Side-chain swaps in a minibinder against a BON domain protein

An arginine projects from a strand of the target, offering a binder both a charged tip and a long stem to pack against. Beside it lie an isoleucine and a glycine, with a helix nearby. The target is a BON domain-containing protein from Burkholderiaceae, and the design is a 73-residue minibinder. All structures and binding outcomes here are a model's predictions, not laboratory measurements.

Target sequence: MKPLVKRLAIGLSATFLFAGQSAMTFAQTPASTPHASRAEARKANHILEHNVLIALEKEKLDVVDVRVIAKHGDVGLDGEVPNSTDIDKAATIAGQVPGVNSVKNYLTVYEEGGH

Starting binder: DDDDDDDDDVRYYYFRFRYNDDPFYVYTKRRRRNGRRNRRKRLRRLERRIRRFVRRFLGNGPDFADFEIEFED

At the start, the binder's second strand rests Val26 on target Arg67 and Ile69, while its helix lays Phe53 and Phe57 across target Ile69, Gly76 and Tyr106. Every swap is in the binder, and each mutant is compared with the parent, the best design so far.

Q: What does P23T+E70Y do?

A: It is predicted to bind better and becomes the parent. Binder Thr23 touches target Arg42 as the proline did, and Tyr70 reaches target Arg7, where the glutamate had no lasting partner. The pose shifts, bringing binder Tyr12 against target Leu53 and Glu57. Threonine generally suits a strand better than proline, but either swap could be responsible.

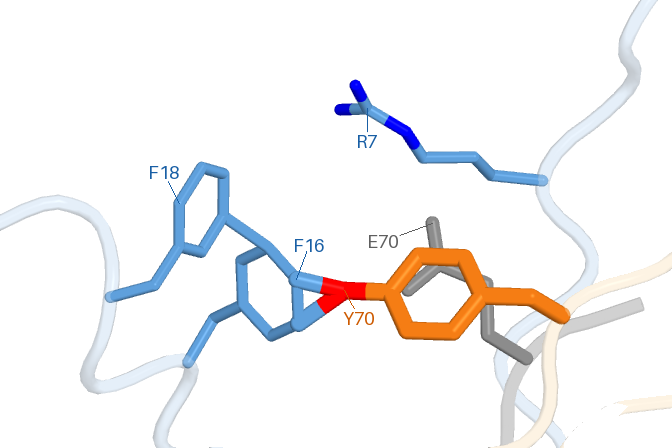
E70Y with target Arg7, Phe16 and Phe18, the old binder overlaid on the new pose; the old side chain is gray, the new one orange and the target's residues blue. Throughout, dashed lines are the polar contacts of just the one model drawn; the description keeps to bonds found in a majority of the models.

Q: How does F53Y+R56F+E68R fare?

A: Predicted binding is far worse. In the parent, Phe53 covers a patch including target Ile69, Gly76 and Leu77, Arg56 leans on target Tyr106, and Glu68 has no stable contact. The mutant cannot be placed reliably, so no new contacts explain the loss.

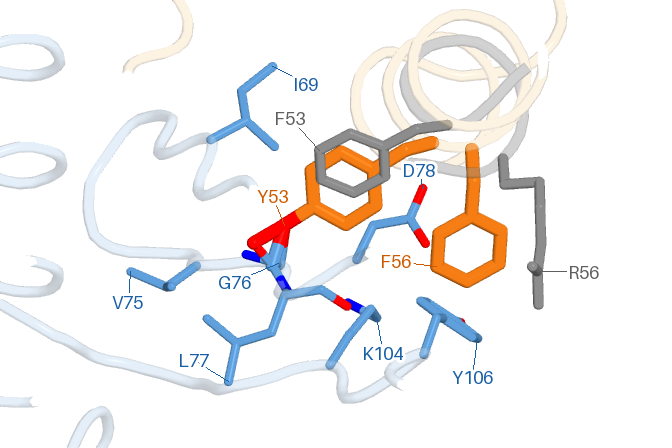
F53Y+R56F with target Ile69, Gly76, Asp78 and Tyr106.

Q: What about R16M+F57Y?

A: This pair is expected to reduce affinity. Binder position 16 stays off the interface. Tyr57 gains hydrogen bonds to the backbone of target Lys71 and Asp74, but loses the phenylalanine's packing on Val75 and Tyr106 as the pose shifts. The new bonds may not repay that loss.

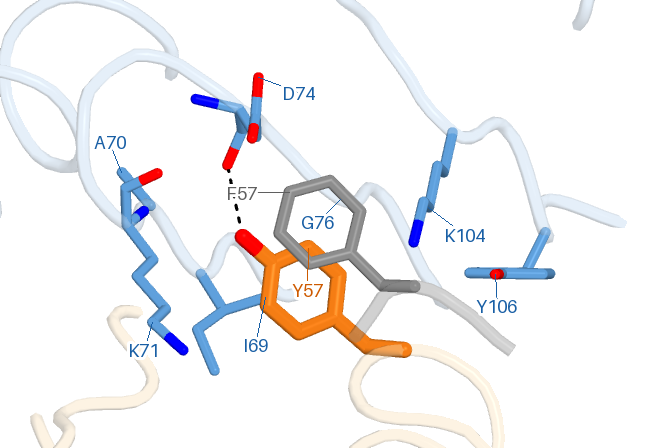
F57Y among target Ile69, Lys71, Asp74, Lys104 and Tyr106.

Q: Where does Y27I+E47I+R56Y lead?

A: Predicted affinity is about level, so the parent stays. Binder Ile27 keeps the backbone hydrogen bond to target Val68 and trades contact with His46 for Leu53 and Val68. Tyr56 meets target Tyr106 as the arginine did, and position 47 remains unengaged. Backbone bonds, which many side chains allow, may explain the tolerance.

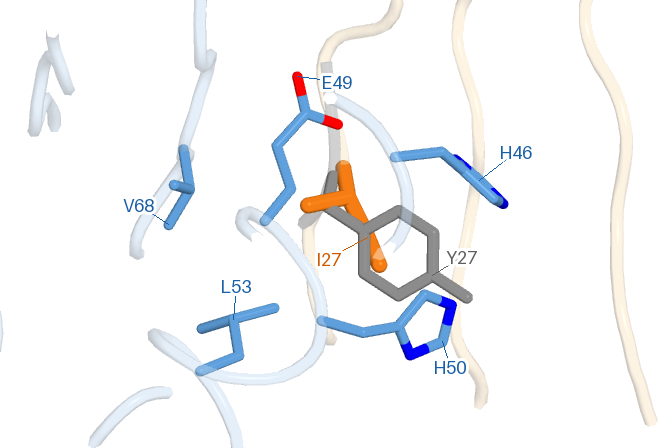
Y27I beside target His46, Glu49, His50, Leu53 and Val68.

Q: And Y25D+I69V+F71E?

A: The mutant is predicted to bind better, and all three swaps carry forward. Binder Tyr25 lay against target Arg42 and His46; Asp25 instead hydrogen-bonds to His46, despite the like charge of target Glu49 nearby. The other swaps give up contacts around target Leu8, and binder Arg49 gains a salt bridge to target Asp78. The polar gains plausibly help, though no swap is isolated.

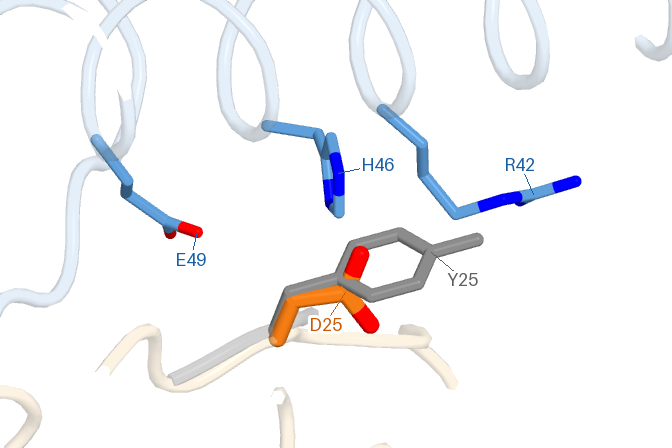
Y25D with target Arg42, His46 and Glu49.

Q: What follows from Y27G+F53Y+E72V?

A: Affinity is expected to fall. Binder Gly27 retains its backbone bond but has no side chain to lay on the target helix, and Val72 loses the glutamate's hydrogen bond to target His46. Tyr53 adds hydrogen bonds to the target backbone while giving up packing on Arg67. Any of these losses could matter.

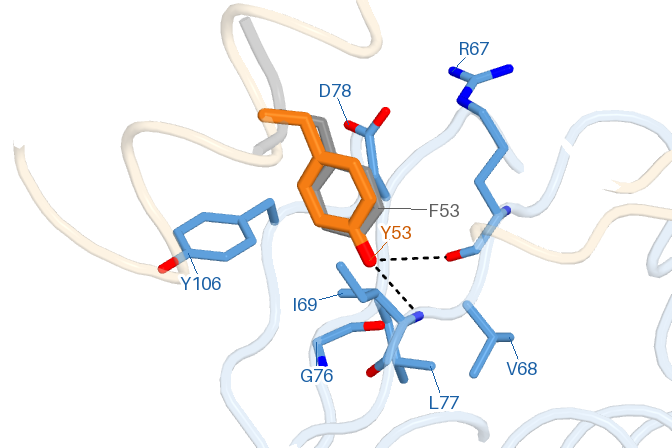
F53Y against target Arg67, Ile69, Gly76, Asp78 and Tyr106.

Q: How does T28Q+K29W compare?

A: It is predicted to bind worse. Binder Gln28 lacks the threonine's hydrogen bond to the backbone of target Val66. Trp29 reaches target Leu53 but forfeits the lysine's salt bridge to Glu57 and backbone bond to Asp65. Added bulk seems a poor substitute for these polar links.

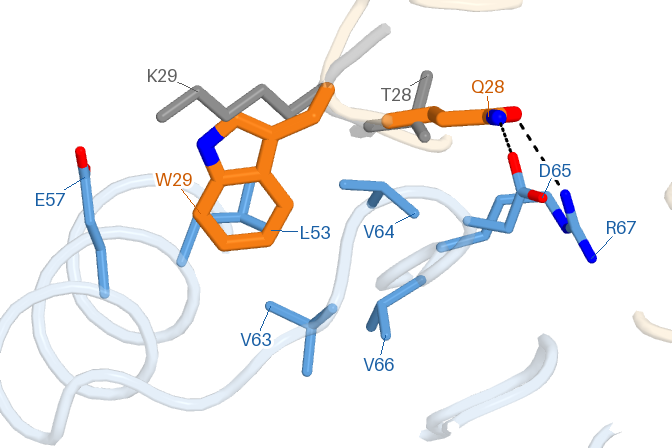
T28Q+K29W with target Leu53, Glu57, Asp65, Val66 and Arg67.

Q: What happens with T23K+F53N?

A: The swaps are expected to reduce affinity sharply. Binder Lys23 keeps the contact with target Arg42 but sets a positive charge beside it. Asn53 hydrogen-bonds to target Asp78 yet leaves Arg67, Ile69, Gly76 and Leu77, which the ring covered. Repulsion and lost packing may both contribute.

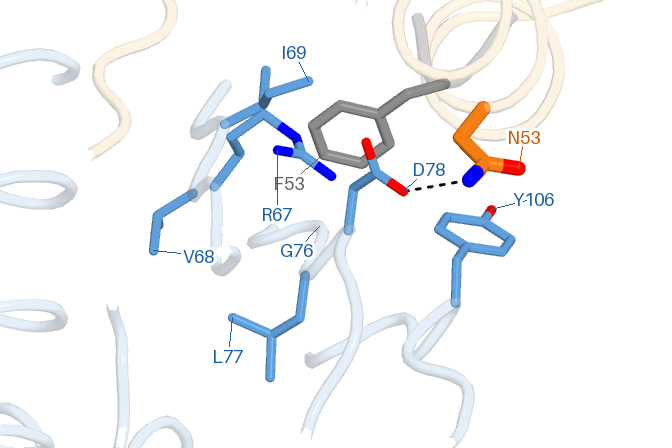
F53N with target Arg67, Ile69, Gly76, Leu77 and Asp78.

Q: What would you expect of F17I+V26P+E72K?

A: It is predicted to bind far worse. Binder Ile17 loses a faint contact with target Ile69, Pro26 keeps Ile69 but lets go of Arg67, and Lys72 drops the bond to target His46. The pose shifts, and binder Tyr12 and Tyr14 lose contacts with the target helix. Proline, lacking an amide hydrogen, may distort the central strand.

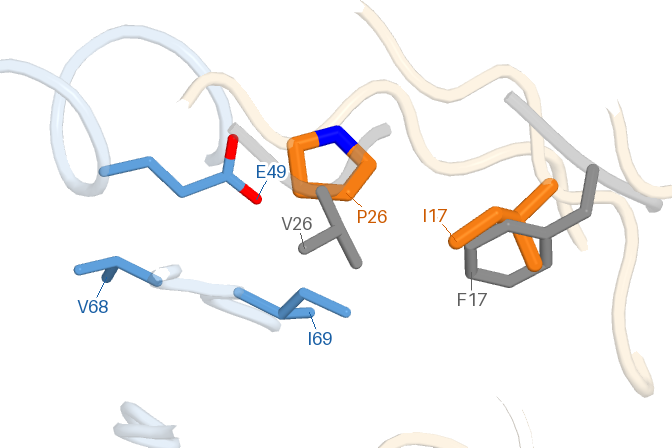
F17I+V26P near target Glu49, Val68 and Ile69, the old binder overlaid on the new pose.

Q: And V26A+Y27N+R49H?

A: Expected affinity drops steeply. The binder takes a different pose, with Ala26 away from target Arg67 and Ile69, and Asn27 holding neither the target helix nor Val68. His49 has a hydrogen bond to target Asp78 in place of the arginine's salt bridges to Asp78 and Glu80. Several anchors go together, so the blame cannot be divided.

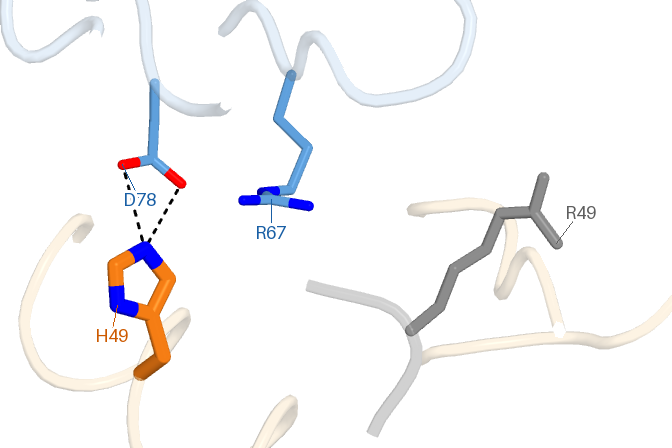
R49H with target Arg67 and Asp78, the old binder overlaid on the new pose.

Q: What does D21G+R30M+N38R bring?

A: The trio is expected to enhance affinity and gives the next parent. In a binder loop, Gly21 makes a backbone hydrogen bond to target Arg38 that the aspartate lacked, perhaps through glycine's flexibility. Met30 surrenders a salt bridge to target Asp65 and only grazes it and Val64, while binder position 38 stays clear of the target. These contacts do not fully explain the gain.

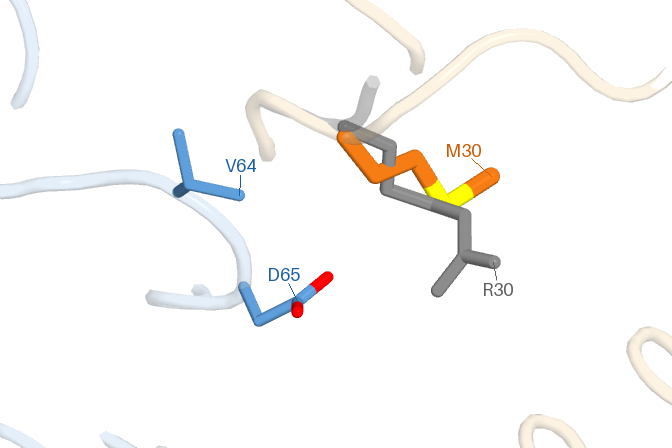
R30M beside target Val64 and Asp65.

Q: How does L58F do alone?

A: Predicted binding is worse. Binder Leu58 touched target Lys71; the phenylalanine keeps that and adds Ile69. Other contacts appear too, although binder Tyr12 loses target Ile54. The cause is unclear, but more contact evidently need not make a better design.

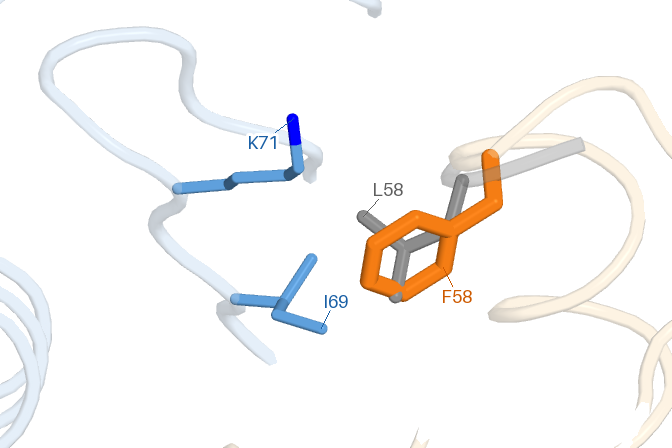
L58F with target Ile69 and Lys71.

Q: What about E72D?

A: Expected affinity hardly moves, and the parent keeps Glu72. The shorter aspartate only brushes target His46 and His50, losing the hydrogen bond to His46, and binder Gly21 loses its bond to target Arg38. Neither bond therefore seems essential.

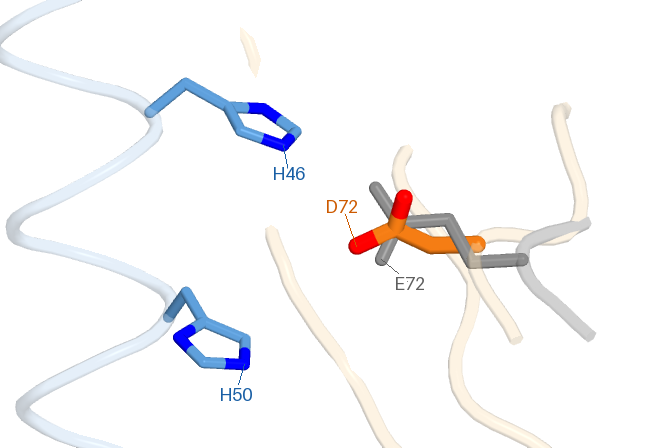
E72D near target His46 and His50.

Q: What comes of V10Y?

A: This mutant is predicted to bind better and takes over as parent. Binder Val10 scarcely reached target Val64, whereas the larger tyrosine rests against it. The lone swap earns the credit, probably by covering that nonpolar side chain.

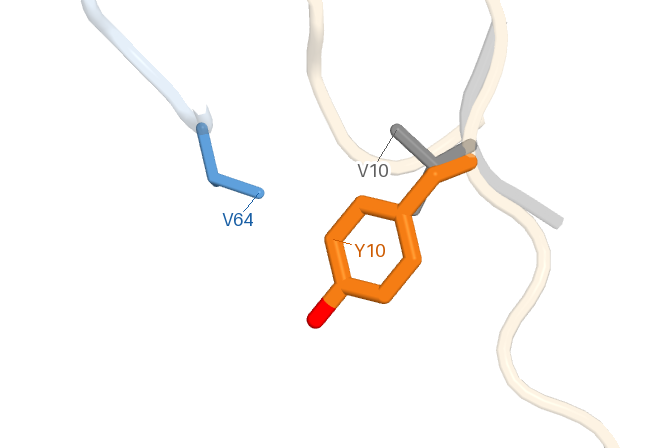
V10Y with target Val64.

Q: How does Y12W+D25P+F57I turn out?

A: It is expected to reduce affinity greatly. Binder Trp12 loses the tyrosine's hydrogen bond to target Glu57 and most of its packing, Pro25 loses the bond to target His46, and Ile57 no longer reaches target Asp74 or Val75. The pose shifts, possibly because contacts with the target's helix and sheet suffer at once.

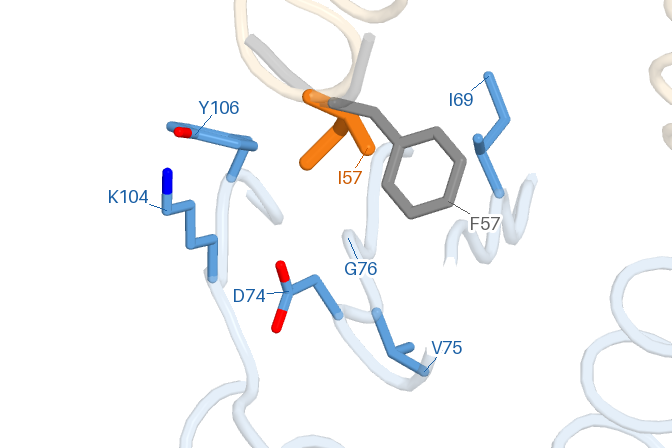
F57I with target Ile69, Asp74, Val75, Gly76 and Tyr106, the old binder overlaid on the new pose.

Q: What does R18P+T28L+L46Q do?

A: Predicted binding is essentially unchanged, and the swaps are not kept. Binder position 18 has no lasting contact either way. Leu28 stays on target Arg67 but loses the bond to Val66, while Gln46 turns a glancing contact into hydrogen bonds with target Asp65 and Arg67. Binder Arg49 loses its salt bridges, so gains and losses may cancel.

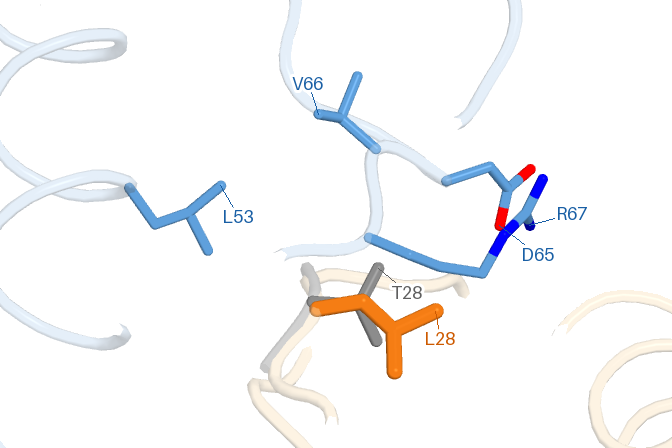
T28L with target Leu53, Asp65, Val66 and Arg67, the old binder overlaid on the new pose.

The best design is the V10Y mutant, carrying V10Y+D21G+P23T+Y25D+R30M+N38R+I69V+E70Y+F71E. It is predicted to bind far better than the start, and its interface is modelled with confidence.

Final binder: DDDDDDDDDYRYYYFRFRYNGDTFDVYTKMRRRNGRRRRRKRLRRLERRIRRFVRRFLGNGPDFADFEVYEED

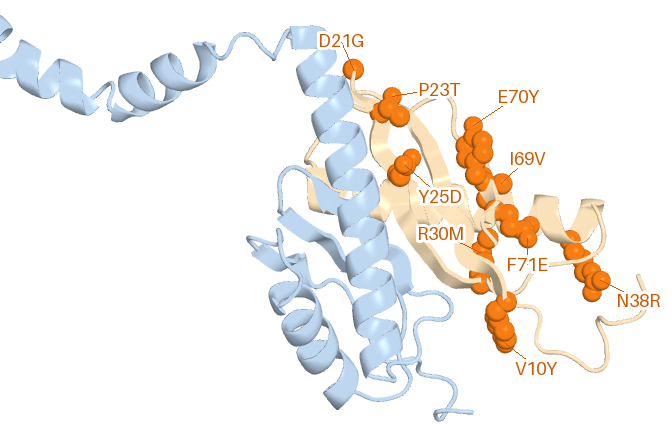
The whole final complex, target pale blue and binder pale orange, with side chains that differ from the start as orange spheres.

What does this target want? The predictions favor a binder strand that pairs with the target backbone, through position 27 to Val68 and Lys29 to Asp65. Along it they favor a nonpolar Val26 over target Arg67 and Ile69, a bulky tyrosine or isoleucine at 27 against the target helix, and a positive Lys29 facing target Glu57. On the binder helix they favor plain aromatic rings, Phe53 and Phe57, over the patch around target Gly76, with leucine at 58. At the margins, they favor binder Tyr10 on target Val64, Tyr12 on target Leu53 and Glu57, and possibly Asp25 at target His46.

The predictions disfavor phenylalanine at binder position 58. From combined swaps, and so less certainly, they also argue against tyrosine or smaller side chains at 53 and 57, proline at 25 or 26, glycine or asparagine at 27, tryptophan at 12 or 29, and a lysine at 23 facing target Arg42.